Tuning a minibinder against Arabidopsis Nudix hydrolase 27

The surface this binder covers on chloroplastic Nudix hydrolase 27 from Arabidopsis thaliana combines polar strands with helices and loops bearing hydrophobic and charged side chains. The binder has 65 residues and three helices. All structures and outcomes here are computed, and none has been confirmed by experiment.

Target sequence: SVALSSPARTVESPPVGYRKNVGICLVSPCRKIFTASKIHIPDTWQMPQGGADEGEDLRNAAFRELREETGVTSAEFIAEIPNWLTYDFPREVKDKLNRKWRTSYKGQAQKWFLFKFTGKEEEINLLGDGTAKPEFKVWSWMLPEQVIEHAVYFKRPVYEHVIKQFNPYFVDEEKDSMNSSKD

Starting binder: MSERRLTPEEARRLLAILLREGPEALSPEELRLLFDAFDDNSSAYARIFAEAFYSIFADDFPPRR

The two are predicted to dock like this:
Amino acid sequence: SVALSSPARTVESPPVGYRKNVGICLVSPCRKIFTASKIHIPDTWQMPQGGADEGEDLRNAAFRELREETGVTSAEFIAEIPNWLTYDFPREVKDKLNRKWRTSYKGQAQKWFLFKFTGKEEEINLLGDGTAKPEFKVWSWMLPEQVIEHAVYFKRPVYEHVIKQFNPYFVDEEKDSMNSSKD
Amino acid sequence: MSERRLTPEEARRLLAILLREGPEALSPEELRLLFDAFDDNSSAYARIFAEAFYSIFADDFPPRR
């Protein structure tokens, strides 16, 4: 169904009441997904994500967030999910967060991007590019099902959808790695 | 006196449960104590903990300009 003929240069407007955000699914050549855990709250694993600046192209925002949080610049854009994916802030967090922001958001609406990691792991630096306070203390390449399993509860449905939508690209990479024939 | 406060360790433990299992895994009193801890601005540690907490929901906290 094509219900929306909202044009635009994209589907630029998030659903009403949601804060604009981007998410990054960074995949390795070995078909694992980059995740990281927050510094001060143990076992809070997530894929990189962050808010988009006013007027910023969303793919550019995703590259910027990735660089700022992980130091990664060797990443190749592969795909994006065309729909906004939303999650609500838990009720009590919502009120406190909105008070601090002086806003009235229900949660975040995220545009998700798949990037392929083309660098060496030494490039990954959780101090980021030095422009923002570090957010993560440890990173890991996780299998897709592990990413979902370890996600915080309110992000899990989004992560399930993201991984389902990007799955065809993981299969293509697996096919290439199976081509190594010896003898 | 009668005002209970979570230790930092207790707050981290309850937060981990909240984030993994959702609010139904905590009692109403535990939820109240946990969110009261996030509003505590009486120390640098409490502020760092609160910032880390909010960053789970919105990674660019405080917001970018």

Every substitution is made in the binder, on the best version so far, called the working design.

Q: Is G22->F/F53->Y predicted to raise affinity, lower it or leave it unchanged?

A: Lower it sharply. Beforehand, binder G22 grazes target Y153 and F53, in helix 3, rests on target V93. The variant cannot be placed reliably, so its contacts offer no explanation.

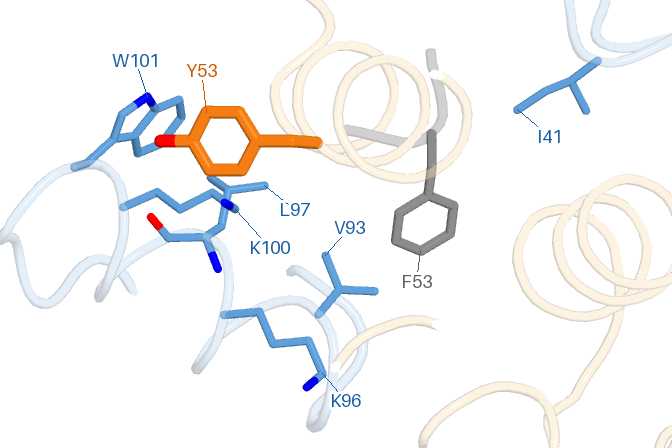
F53->Y overlaid on the earlier pose near target V93 and L97, with the old side chain gray, the new one orange and target residues blue. These views use one predicted model apiece and draw its polar contacts as dashes; a bond that most other predictions lack is treated as absent in the text.

Q: How does Y54->F/D59->N stack up against the working design on predicted binding?

A: Roughly level, and it is not kept. Without its hydroxyl, the helix 3 ring at 54 still lies against target K96, L97 and K100. Loop residue N59 gives up a salt bridge to target K38 but hydrogen-bonds to E135, which may have repelled the aspartate. These effects may cancel.

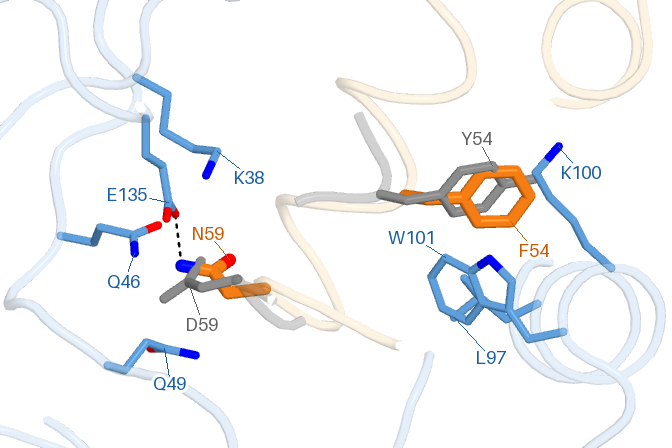
Y54->F/D59->N with target K38, L97, K100 and E135.

Q: Is I56->A/D59->S predicted to bind more strongly?

A: Yes, and it becomes the working design. In helix 3, A56 loses most of isoleucine's packing against target K38, I41 and T44. Binder S59 hydrogen-bonds to target Q49 and K155 and brings no negative charge near E135. That relief may outweigh the lost packing, though neither substitution is tested alone.

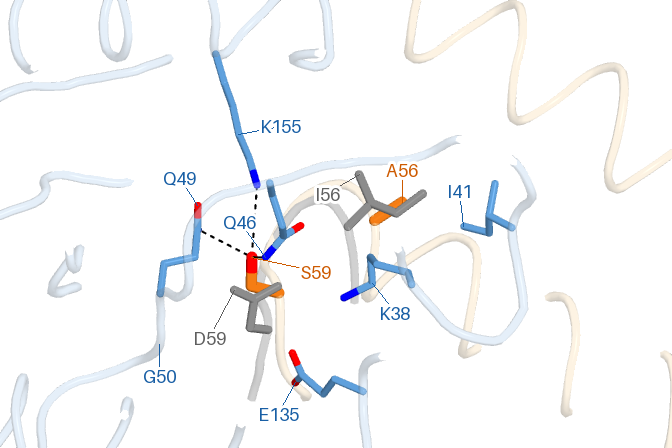
I56->A/D59->S with target I41, Q49, E135 and K155.

Q: Would R20->K/D40->E/S59->G be expected to bind less well?

A: No, better, and all three carry forward. K20 in helix 1 keeps the salt bridge to target D43 without arginine's close approach to the positive target R156. Loop residue E40 only brushes target K100. G59 hydrogen-bonds through its backbone to target Q46, and its neighbors gain contacts with target Q49 and G50, suggesting that glycine lets the loop settle closer.

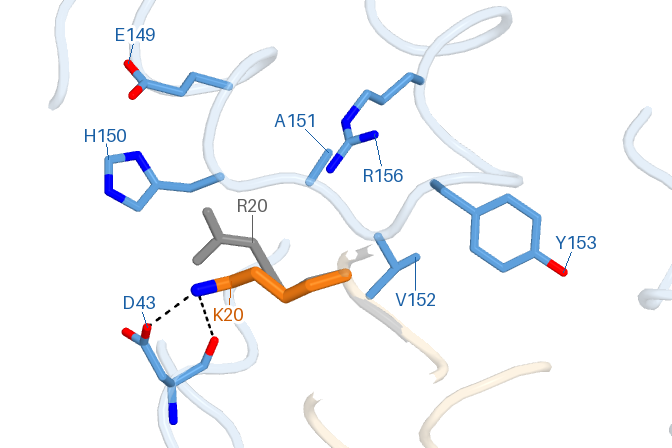
R20->K with target D43, H150 and R156.

Q: Does K20->D/A58->T enhance, reduce or preserve modelled affinity?

A: It greatly reduces it, and no dependable pose emerges. An aspartate at binder position 20 could repel target D43. A branched threonine could crowd the end of helix 3, where the A58 backbone bonds to target Q49 and Q108. Both ideas rest on the earlier structure alone.

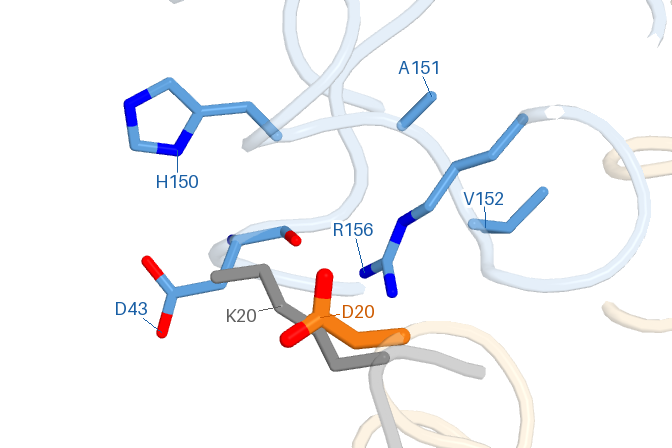
K20->D with target D43 and R156.

Q: Where does D39->P/D60->Y stand on predicted binding?

A: Far behind the working design. Proline in helix 2 removes the salt bridge to target K96, tyrosine in the final loop removes the one to target R19, and the binder shifts. Neither newcomer can supply the negative charge these basic partners appear to favor.

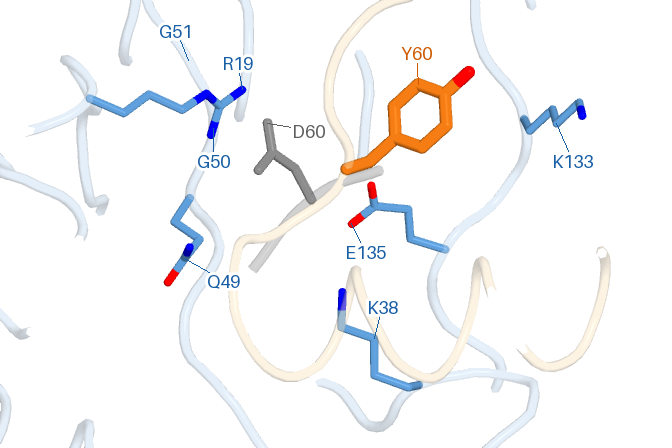
D60->Y with target R19, G50 and G51.

Q: Is tighter binding expected from D60->P/F61->E?

A: No, it is expected to be much weaker. Binder P60 loses the aspartate's hold on target R19, G50 and G51. E61 drops a backbone hydrogen bond to target E135 and hardly reaches R19, so an acid one position along does not seem to replace D60.

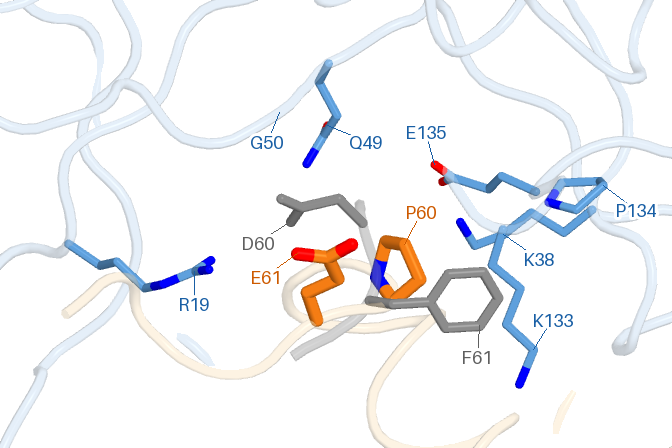
D60->P/F61->E with target R19, G50 and E135.

Q: Would F35->Q/I48->L/P62->L bind less well, as modelled?

A: Yes, less well. In helix 2, Q35 loses most of the ring's packing against target E92, V93 and K96, while L48 in helix 3 leaves target H40. Loop residue L62 gains contacts with target R19 and W101 in a shifted pose, apparently too little to compensate.

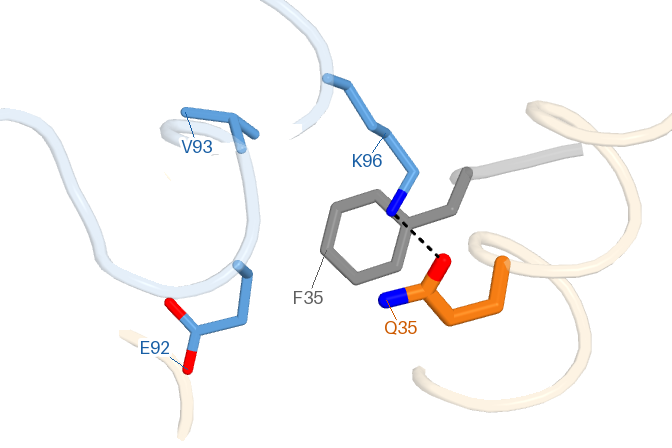
F35->Q with target E92, V93 and K96.

Q: Is A58->S/D60->T favorable, unfavorable or neutral for computed affinity?

A: Strongly unfavorable. Binder S58 retains the backbone bonds to target Q49 and Q108. T60 still touches target G50 but lacks the salt bridge to R19 and the hydrogen bond to G51, making the missing carboxylate the likelier cause.

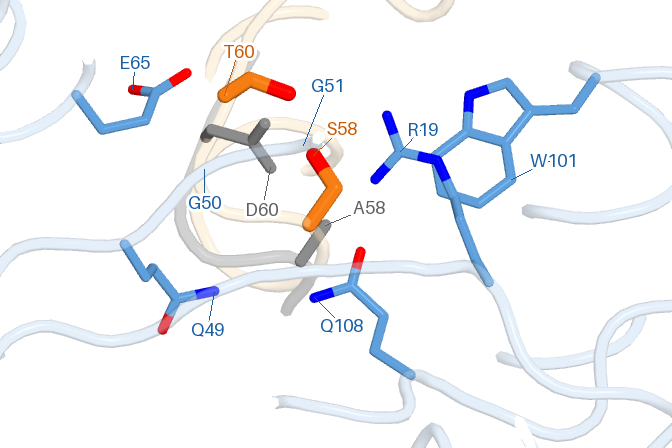
A58->S/D60->T with target R19, Q49, G51 and Q108.

Q: How does L18->F/R65->L compare on predicted binding?

A: It comes out ahead and becomes the working design. Where L18 in helix 1 merely skims target Y153, the larger F18 ring packs against target P90, E92, V93 and Y153. The terminal L65 gives up a salt bridge to target D53, and binder K20 loses its bridge to target D43. The added packing plausibly outweighs both losses.

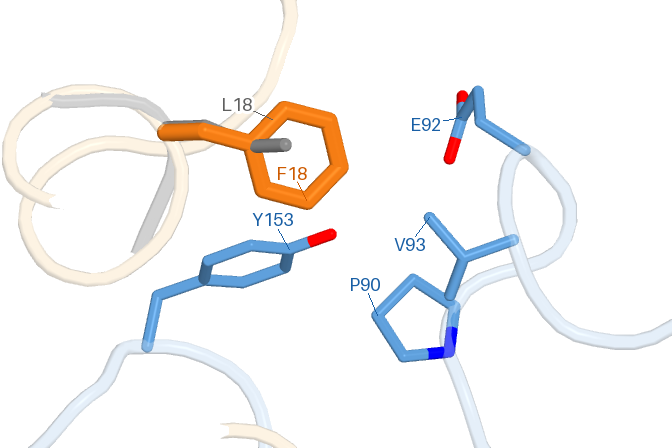
L18->F with target P90, E92, V93 and Y153.

Q: Is F18->L/G59->D predicted to strengthen binding?

A: No, to weaken it greatly. Leucine surrenders the ring's packing, and binder D59 again sits near the like-charged target E135, despite hydrogen-bonding to Q46. Either reversal could contribute.

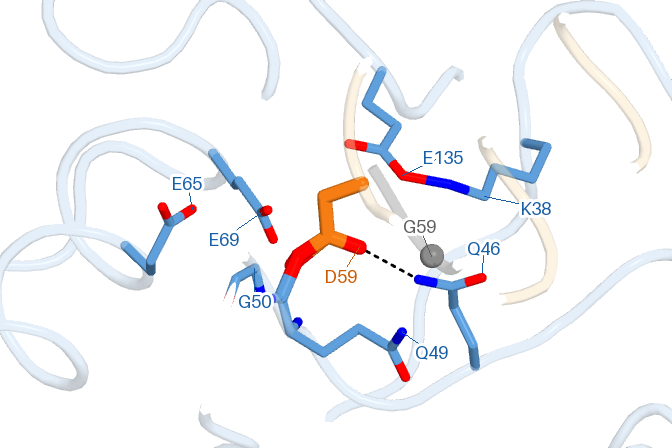
G59->D with target Q46, Q49 and E135.

Q: Would G59->K/D60->S be expected to bind less well than the working design?

A: Yes, far less well. Binder K59 finds a salt bridge with target E69, but S60 scarcely meets target R19 and the pose shifts. The new charge pair does not appear to make up for the old one.

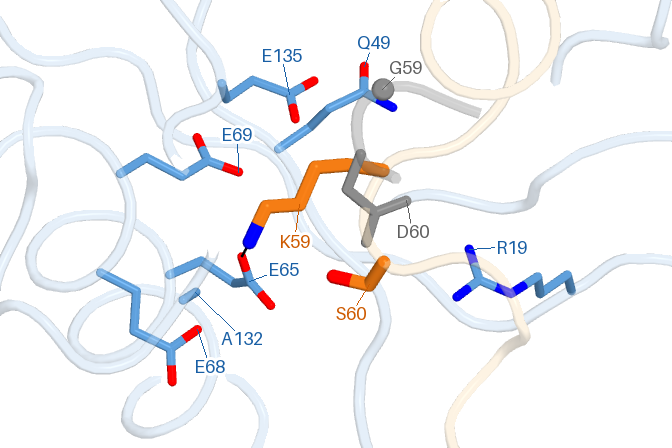
G59->K/D60->S near target R19, E69 and E135, with the old binder overlaid on the new pose.

Q: Does N41->P/A58->G raise, lower or maintain predicted affinity?

A: It lowers it steeply. Proline in the loop after helix 2 removes a hydrogen bond to target K100. G58 loses the backbone bonds to target Q49 and Q108, perhaps because flexible glycine loosens the end of helix 3.

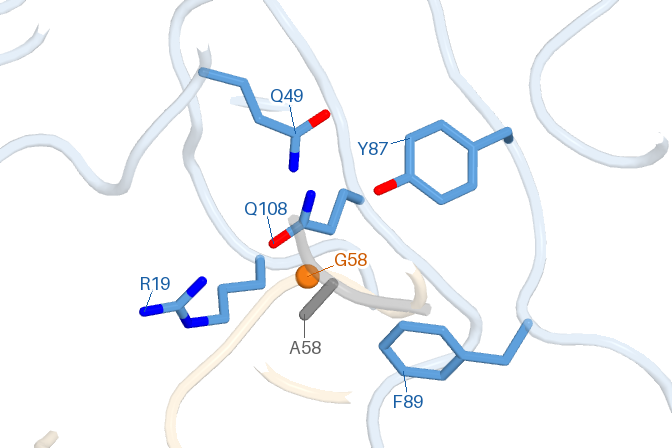
A58->G with target Q49, Y87 and Q108.

Q: How does F53->R/F61->Y fare on modelled binding?

A: It falls far behind. Binder R53 replaces a ring lying on target V93 and L97 with a positive charge near target K100, probably a poor match. Y61 trades packing against target K133 and E135 for a backbone bond to R19.

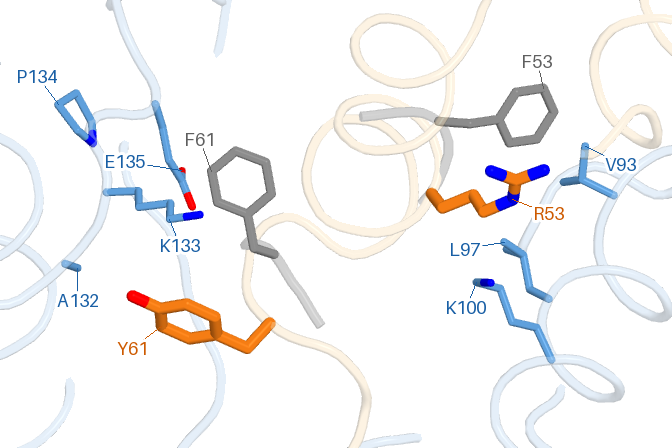
F53->R/F61->Y with target L97, K100, K133 and E135.

Q: Is F35->L/F38->A predicted to bind more strongly?

A: No, it appears comparable, and the working design stays. In helix 2, L35 still holds target K96, while A38 loses the ring's packing on target L97, K100 and W101. Binder Y54 gains contacts with target K96 and K100, which may explain why so much packing can be spared.

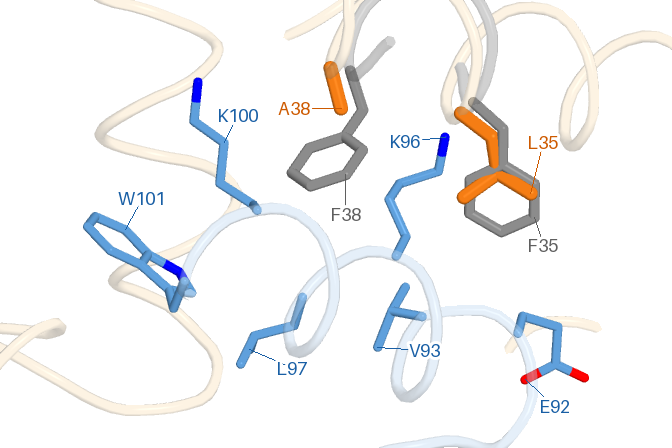
F35->L/F38->A with target K96, L97, K100 and W101.

Q: Would L19->E/E51->Q bind less well in the prediction?

A: Yes, by a wide margin. E19 in helix 1 gains a salt bridge to target K38 but places a charge against the hydrophobic target V152 and F154, where shedding water is probably costly. Q51 in helix 3 loses the salt bridge to target K133.

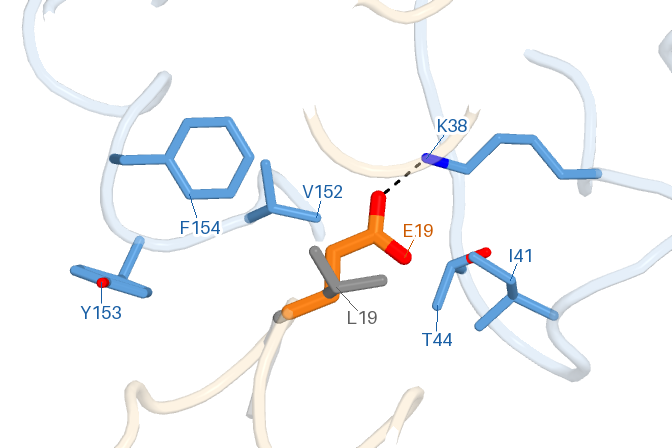
L19->E with target K38, V152 and F154.

The best design overall carries L18->F/R20->K/D40->E/I56->A/D59->G/R65->L. It is predicted to bind far better than the start, with a confidently modelled interface.

Final binder: MSERRLTPEEARRLLAIFLKEGPEALSPEELRLLFDAFDENSSAYARIFAEAFYSAFAGDFPPRL

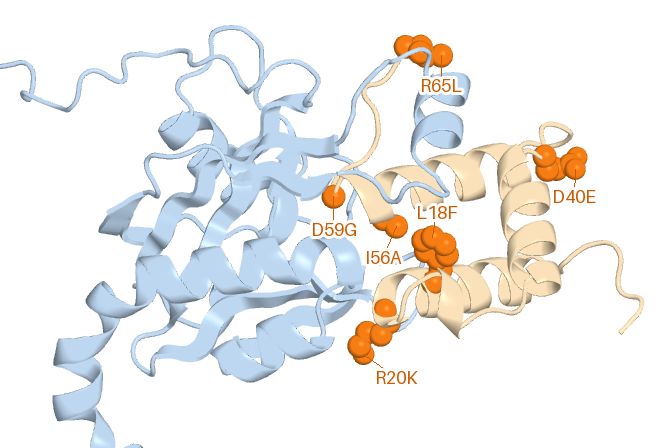
The final complex, with the target pale blue, the binder pale orange and side chains that differ from the start as orange spheres.

Because substitutions always come in groups, preferences at single positions are inferences. The predictions favor a hydrophobic center: binder F18, F53 and the unvaried F57 around target V93, with binder L19 against target V152 and F154. Around it, they favor acids at binder positions 39, 51 and 60, facing target K96, K133 and R19 respectively. D60 has the most support, since every design replacing it fares far worse.

Near the target's polar strands, the predictions favor alanine at binder position 58 and a small, uncharged residue at 59, with glycine in the best design, so that the backbone can hydrogen-bond to target Q46, Q49 and Q108. Lysine suits position 20, and smaller hydrophobic residues appear tolerable at 35, 38 and 56. The changes to avoid, on these predictions, are a charge at 19, 53 or 59, an acid at 20, proline at 39 or 41, and any loss of the aspartate at 60.